# Substitutions in a nanobody directed at a maturase-specific domain

A helical tryptophan, flanked by hydrophobic and charged side chains, marked the site studied on a group II intron maturase-specific domain-containing protein from Lysinibacillus. The binder was a nanobody. All structures and binding changes were computational predictions, and none was checked by experiment.

Target sequence: MAGTFEEIAKRINQTTVGWINYYGIANMKAFIKETQGWLNHRLRQLILKRWKKPKTKYAKLRQYGIDHDDAMKIAYSRKGYWRLSRNEIIHRAITNEKLTKWGLKDITQLYELRYLRD

Starting nanobody: QVQLQESGGGLVQPGGSLRLSCAASGRISSDNPMSWFRQAPGKEREFVAMAKPYGGRTFYADSVQGRFTVSRDNAKNTVYLQMNSLKPEDTAVYYCAILDLDEGFDLNMYWGQGTQVTVSS

Backbone model:
């Protein structure tokens, strides 16, 4: 069901762009900004959960430029996924820029552009 | 799915206070942001306040900053909106909303049915 991250990002974007384009919710700037932060964090949590096994987590973290010691800390951690997704090492592995490259729209920027043009 | 029920609305004089509650049931966890929106007659629904998960920060629309306080009780799956120094322009139906990104990567916003707040002399 989830598909590639490009497909996932497209589905998420359809929802968030719909919020921005729908004139029935005014004064959304604070909501959009804070939702962007939460969304990125939740995505890191779910992506980490999809890797499942410690070996897969280690390999993915190494692929994303995390050194051996830090990758071992995360891959074999017993902490819950929400706490791990807030971890500095996970943020370095899955940056906001990487999420954007994968196709996730920056909804704060889109909101500002939409309402500056209108 | 997620079901939300708001309560605590009513008629109050300017300068008065009300406390709204929103109880969530169904598939919901302390990982979900909980928010308040409002809609006055003939106007668009607008953001009021948000409580982020895990004791995270709270955020407010400029029009209510300093007068309204959002809080949550994760054990009861409930979010509250304490509204002080109410003004006639706060008159609206107040809606609770929850954001969820599920394990299938579907992003949803769930809405309650709303509770009427009327601020009038």
């Amino acid at each position: 069901m989830a598909g590639t991250f490009e497909e996932i990002a497209k589905r998420i974007n359809q929802t968030t762009v719909g919020w921005i384009n729908y004139y029935g919710i005014a004064n959304m700037k604070a909501f959009i900004k804070e939702t962007q932060g939460w969304l990125n964090h939740r995505l890191r949590q779910l992506i980490l959960k999809r890797w499942k096994k410690p070996k897969t987590k280690y390999a993915k973290l190494r692929q994303y430029g995390i050194d051996h010691d830090d990758a071992m800390k995360i891959a074999y951690s017993r902490k819950g996924y929400w706490r791990l997704s807030r971890n500095e090492i996970i943020h370095r592995a899955i940056t906001n820029e990487k999420l954007t490259k994968w196709g996730l729209k920056d909804i704060t920027q889109l909101y500002e552009l939409r309402y500056l043009r209108d | 799915q997620v079901q939300l029920q708001e309560s605590g609305g009513g008629l109050v004089q300017p300068g008065g206070s009300l406390r709204l509650s929103c109880a969530a049931s169904g598939r919901i966890s302390s990982d979900n942001p909980m928010s308040w929106f409002r809609q006055a007659p003939g106007k668009e629904r607008e953001f009021v306040a948000m409580a982020k998960p895990y004791g995270g920060r709270t955020f407010y629309a400029d029009s209510v900053q300093g007068r309204f306080t959002v809080s949550r009780d994760n054990a009861k799956n409930t979010v509250y909106l304490q509204m002080n120094s109410l003004k006639p322009e706060d008159t609206a139906v107040y809606y609770c909303a929850i954001l969820d990104l599920d394990e299938g990567f579907d992003l949803n916003m769930y809405w309650g049915q709303g509770t009427q707040v009327t601020v009038s002399s």

Numbering ran sequentially along each chain, without an antibody scheme. Every substitution was in the nanobody, and each candidate was compared with the parent sequence, the best design up to that point.

## 1. p.Phe59Leu and p.Leu99Trp

Phe59 in CDR2 lay against target Glu34, and Leu99 in CDR3 against target Trp19, Phe31, Thr35 and Trp38. Predicted binding was improved, and both substitutions were carried forward. Leu59 met target Ala30, while Trp99 exchanged Phe31 for Thr15. The broad indole may have filled the space between the target tryptophans better, although its contribution was not isolated.

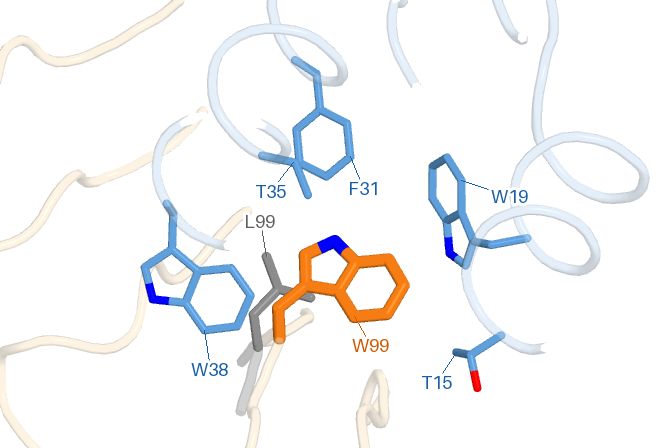
p.Leu99Trp is shown with target Trp19, Phe31 and Trp38, the old side chain in gray, the new in orange and target residues in blue. Dashes in these pictures mark polar contacts in a single prediction; a bond that most other predictions lack is treated as absent in the text.

## 2. p.Asp100Ile and p.Leu107Gln

In CDR3, Asp100 grazed target Trp38, whereas Leu107 nestled among target Ile12, Thr15, Trp38 and Leu39, its backbone hydrogen-bonded to Thr15. Computed binding went down sharply. Ile100 remained peripheral. Gln107 hydrogen-bonded to target Thr16 and the Ile12 backbone but left Trp38 and Leu39, suggesting that polar bonds compensated poorly for hydrophobic packing.

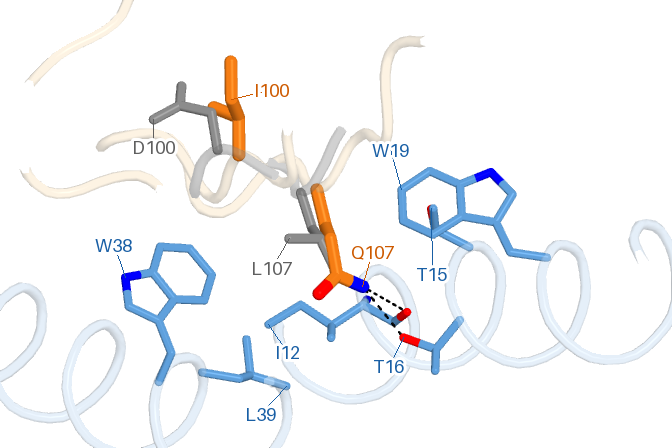
p.Leu107Gln and p.Asp100Ile are shown with target Ile12, Thr16 and Trp38.

## 3. p.Asn32Gln and p.Leu107Val

CDR1 Asn32 only brushed target Trp38, which Leu107 contacted directly. The pair was predicted to be deleterious. Gln32 was equally marginal, and Val107 kept target Ile12 and Thr15 but lost Trp38 and Leu39. Valine, though hydrophobic, was probably too short to span the pocket.

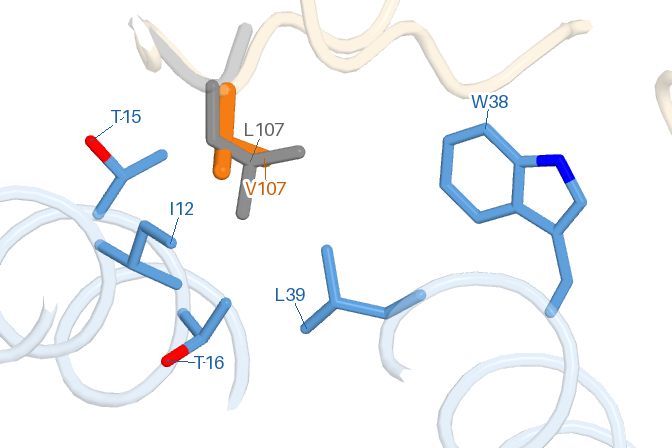
p.Leu107Val is shown with target Ile12, Thr15, Trp38 and Leu39.

## 4. p.Lys52Phe and p.Leu59Phe

In CDR2, Lys52 formed a salt bridge with target Glu34, and Leu59 touched target Ala30. Predicted affinity was much lower. Both phenylalanines made broad contacts, including target Phe31 and Glu34, but the pose shifted and framework Phe37 left target Trp19, Met28 and Phe31. Added bulk and the missing charge pair may have unseated the nanobody.

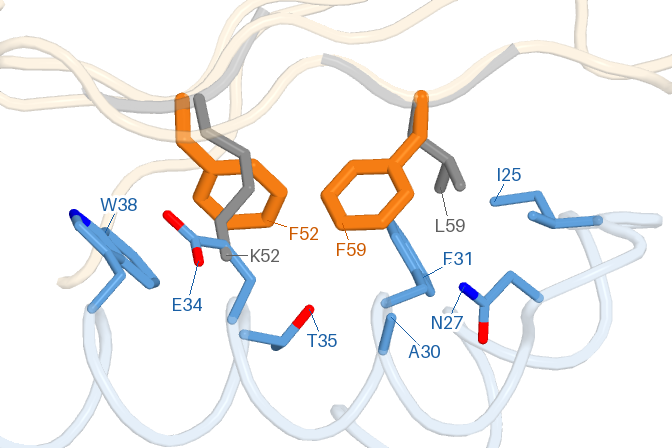
p.Leu59Phe and p.Lys52Phe are shown with target Phe31 and Glu34, the old binder overlaid on the new pose.

## 5. p.Leu59Phe and p.Trp99Ala

Leu59 adjoined target Ala30, while Trp99 spanned target Thr15, Trp19, Thr35 and Trp38. The modelled interaction got weaker. Phe59 returned to target Glu34, and Ala99 retained only Trp38. A methyl group presumably left much of the aromatic patch uncovered.

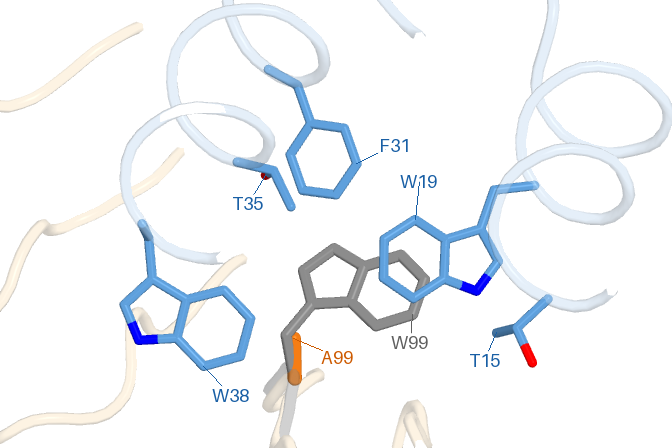
p.Trp99Ala is shown with target Trp19, Thr35 and Trp38.

## 6. p.Pro33Met and p.Leu107Ser

CDR1 Pro33 rested on target Trp38, and Leu107 filled the pocket by target Ile12 and Leu39. Predicted binding was reduced. Met33 extended to target Phe31 and Thr35, but Ser107 touched only Thr15. Its backbone hydrogen bond survived, pointing to lost side-chain packing as the likelier cost.

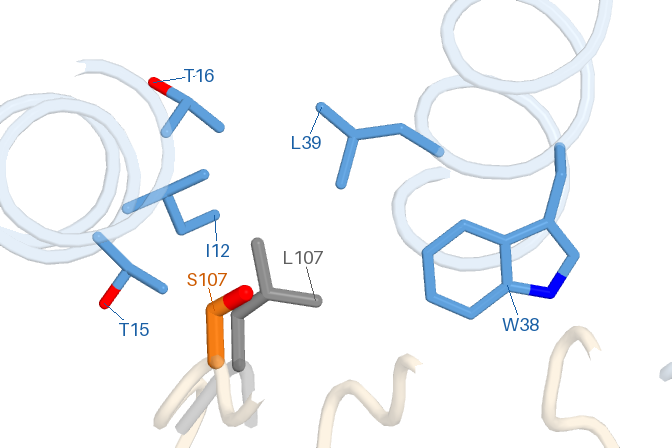
p.Leu107Ser is shown with target Ile12, Thr15 and Leu39.

## 7. p.Glu103Leu and p.Leu107Trp

CDR3 Glu103 touched target Leu46 and formed a salt bridge with target Lys49; Leu107 sat against target Trp38 and its neighbours. The candidate was predicted to be strongly deleterious. Leu103 lost the salt bridge and Leu46. Trp107 kept the leucine's contacts and added target Thr35 and Thr16, but nanobody Trp99 lost Thr15 and Trp38. Crowding, the lost charge pair or both could have been responsible.

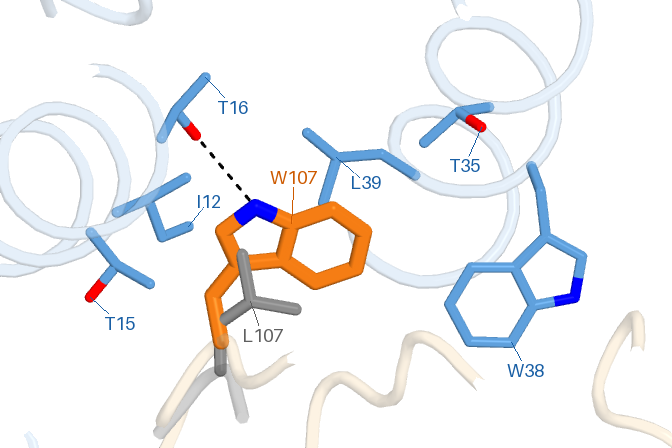
p.Leu107Trp is shown with target Thr15, Thr35 and Trp38.

## 8. p.Asp106Tyr and p.Leu107Asn

CDR3 Asp106 paired with target Arg11, next to the hydrophobic pocket holding Leu107. Predicted affinity fell steeply. Tyr106 lay against Arg11 without a salt bridge, and Asn107 lost target Trp38 and Leu39. Asparagine resembles leucine in size, so its polarity may have been the mismatch, although the tyrosine could also have contributed.

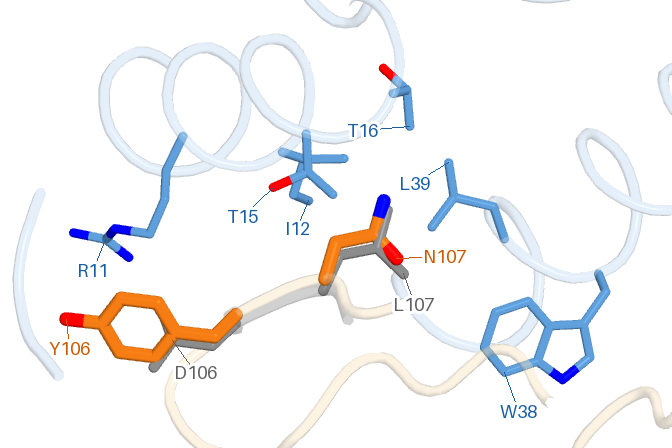
p.Leu107Asn and p.Asp106Tyr are shown with target Arg11, Trp38 and Leu39.

## 9. p.Pro33Lys and p.Tyr54Asp

Pro33 contacted target Trp38, while CDR2 Tyr54 had no consistent partner. Predicted binding was essentially unchanged, and the parent sequence was retained. Lys33 hydrogen-bonded to target Thr35, and Asp54 formed a salt bridge with target Arg83. These gains may have been offset in CDR3, where Leu101 lost target Trp38 and Leu107 its hydrogen bond to Thr15.

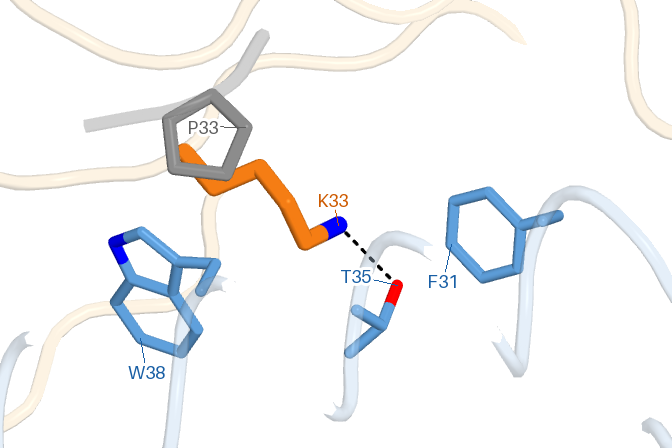
p.Pro33Lys is shown with target Phe31, Thr35 and Trp38.

## 10. p.Gly104Ser and p.Asp106Ala

Both CDR3 residues engaged target Arg11, Gly104 through a backbone hydrogen bond and Asp106 through a salt bridge. The substitutions were predicted to be about neutral together and were not kept. Ser104 only skimmed target Met1 and Arg11, and Ala106 made no lasting contact. The original bonds apparently added little, perhaps because water competed for them.

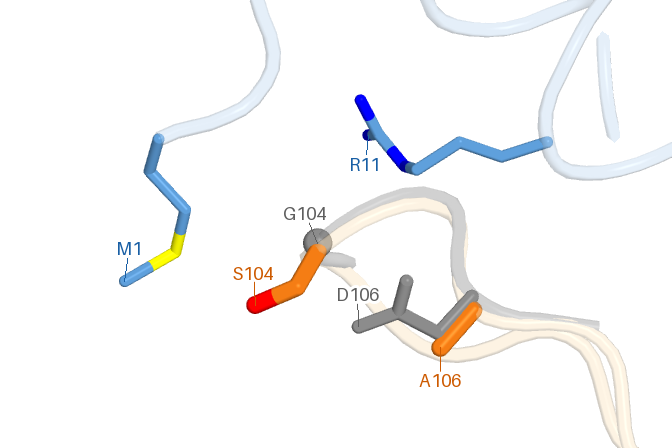
p.Gly104Ser and p.Asp106Ala are shown with target Met1 and Arg11.

## 11. p.Leu101Tyr and p.Asp106Glu

CDR3 Leu101 lay among target Ile12, Trp38, Arg42, Leu43 and Leu46, its backbone hydrogen-bonded to Arg42; Asp106 paired with target Arg11. The modelled interaction became far weaker. Glu106 preserved the salt bridge, whereas Tyr101 gained target Leu39 but lost Leu43, Leu46 and the hydrogen bond. A rigid phenol probably fitted this groove less well than leucine.

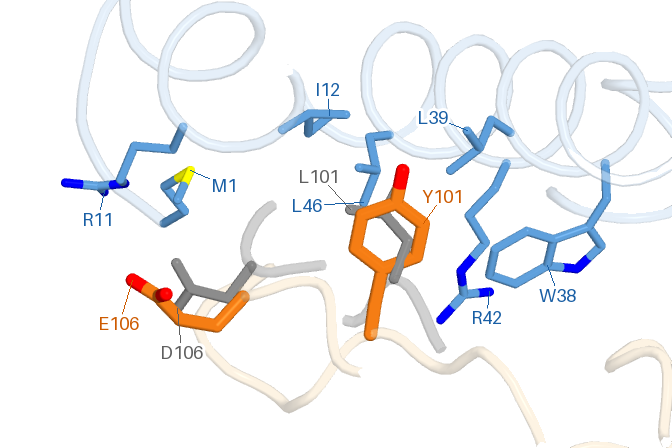
p.Leu101Tyr and p.Asp106Glu are shown with target Arg11, Arg42 and Leu46.

## 12. p.Lys52His and p.Leu107His

Lys52 balanced the charge of target Glu34, and Leu107 bridged target Ile12 and Trp38. Predicted binding was greatly reduced. His52, shorter and usually uncharged, lost the salt bridge, while His107 traded Trp38 for target Trp19. Either the lost pairing or a polar ring in the hydrophobic pocket could have accounted for the decline.

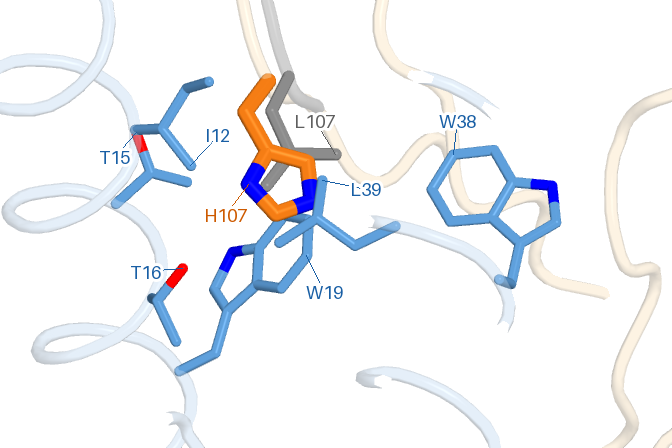
p.Leu107His is shown with target Ile12, Trp19 and Trp38.

## 13. p.Tyr54Asp and p.Asp100Gln

Tyr54 lacked a stable contact, and Asp100 lay at the edge of target Trp38. Computed binding stayed about level, so the parent sequence stood. Asp54 again paired with target Arg83, and Gln100 stayed marginal. This peripheral salt bridge seemed to offer little net benefit.

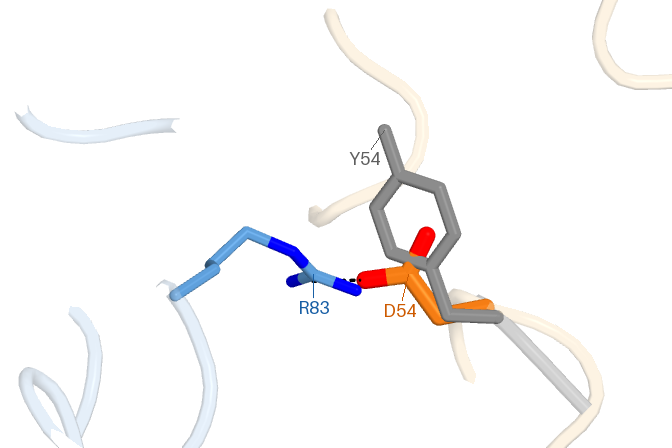
p.Tyr54Asp is shown with target Arg83.

## 14. p.Ser35Ala and p.Asp102Lys

CDR1 Ser35 made slight contact with target Phe31, as did CDR3 Asp102 with target Arg42 and Leu46. Computed binding went down markedly. Ala35 settled against Phe31 and Lys102 remained peripheral, so their own contacts did not explain the result. Positive charge near Arg42 may have disturbed CDR3, where Leu101 lost target Ile12 and Asp106 its salt bridge.

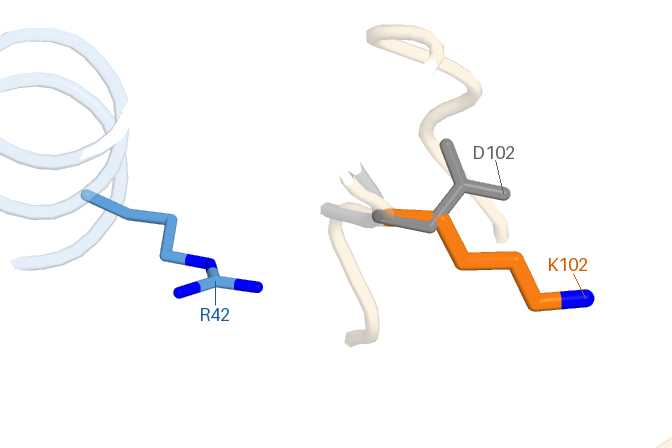
p.Asp102Lys is shown with target Arg42.

## 15. p.Leu59Lys and p.Trp99Lys

Leu59 bordered target Ala30, and Trp99 lay between target Trp19 and Trp38. Predicted affinity was far lower. Lys59 gained a salt bridge with target Glu34, and Lys99 still reached both tryptophans and Thr35. Placing a charge in this largely nonpolar patch was plausibly the main penalty.

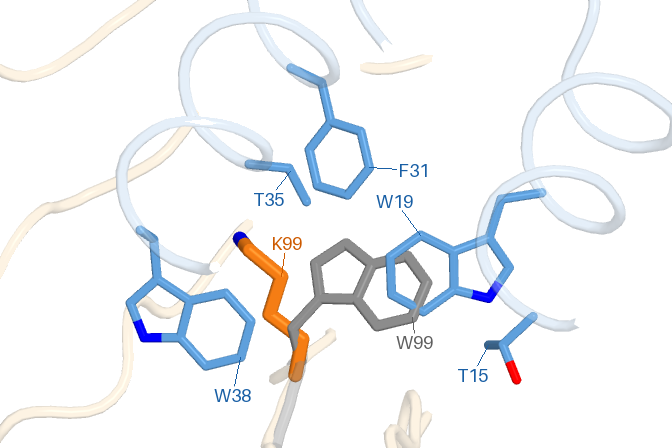
p.Trp99Lys is shown with target Trp19, Thr35 and Trp38.

## 16. p.Asp100Trp and p.Phe105Trp

Asp100 scarcely reached target Trp38. CDR3 Phe105 contacted target Ile8, Leu43, Leu46, Ile47 and Arg50, with a backbone hydrogen bond to Arg11. The pair was predicted to be beneficial and was carried forward.

Trp100 had no persistent contact. Trp105 kept Ile8, Leu43 and Leu46 and added target Arg42, giving up the rest, while nanobody Trp99 gained target Phe31 and a hydrogen bond to Thr35. The larger ring at 105 or a subtly reshaped loop may have helped; the two substitutions were not tested separately.

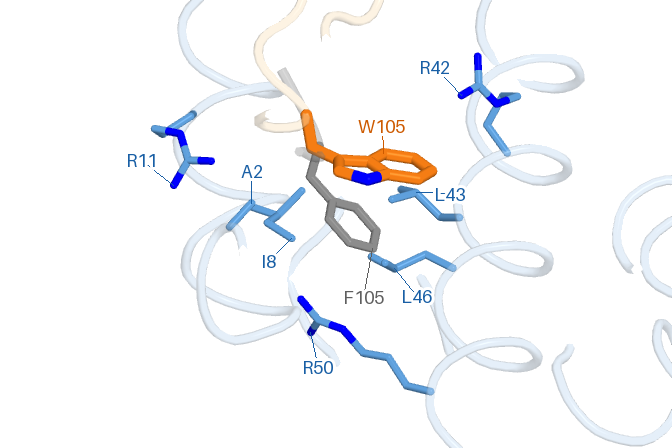
p.Phe105Trp is shown with target Ile8, Arg42, Leu43 and Leu46.

## Final design and site preferences

Candidate 16 was the best overall, carrying p.Phe59Leu, p.Leu99Trp, p.Asp100Trp and p.Phe105Trp. Its interface was modelled with confidence, and its predicted binding was improved over the start.

Final nanobody: QVQLQESGGGLVQPGGSLRLSCAASGRISSDNPMSWFRQAPGKEREFVAMAKPYGGRTLYADSVQGRFTVSRDNAKNTVYLQMNSLKPEDTAVYYCAIWWLDEGWDLNMYWGQGTQVTVSS

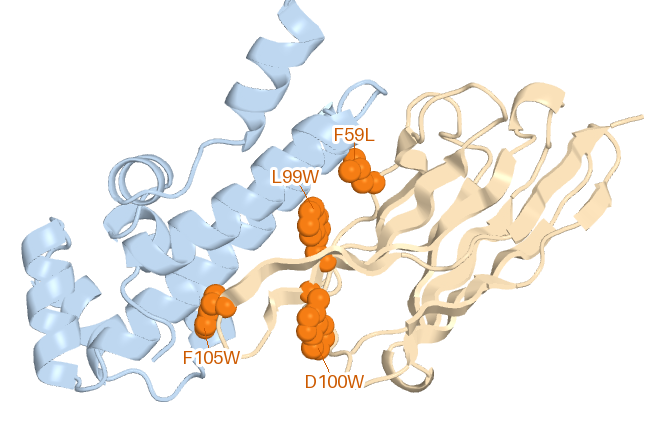
The final complex is shown with the target in pale blue, the nanobody in pale orange and side chains differing from the start as orange spheres.

The predictions favored hydrophobic CDR3 side chains of well-matched size, although paired substitutions left every individual assignment an inference. Tryptophan suited position 99, against target Trp19, Phe31 and Trp38, and position 105, against target Ile8, Leu43 and Leu46. Leucine suited positions 101 and 107, between target Ile12 and Trp38; every candidate replacing Leu107 had weaker predicted binding. Outside CDR3, the models favored Lys52 opposite target Glu34, leucine at 59, and framework Phe37 seated against target Trp19, Met28 and Phe31.

The computed results argued against smaller, polar or bulkier residues at 107, alanine or lysine at 99, tyrosine at 101, and possibly positive charge at 102. Salt bridges to target Arg11 and Arg83 appeared optional, and extra polar bonds did not seem to make up for lost hydrophobic packing.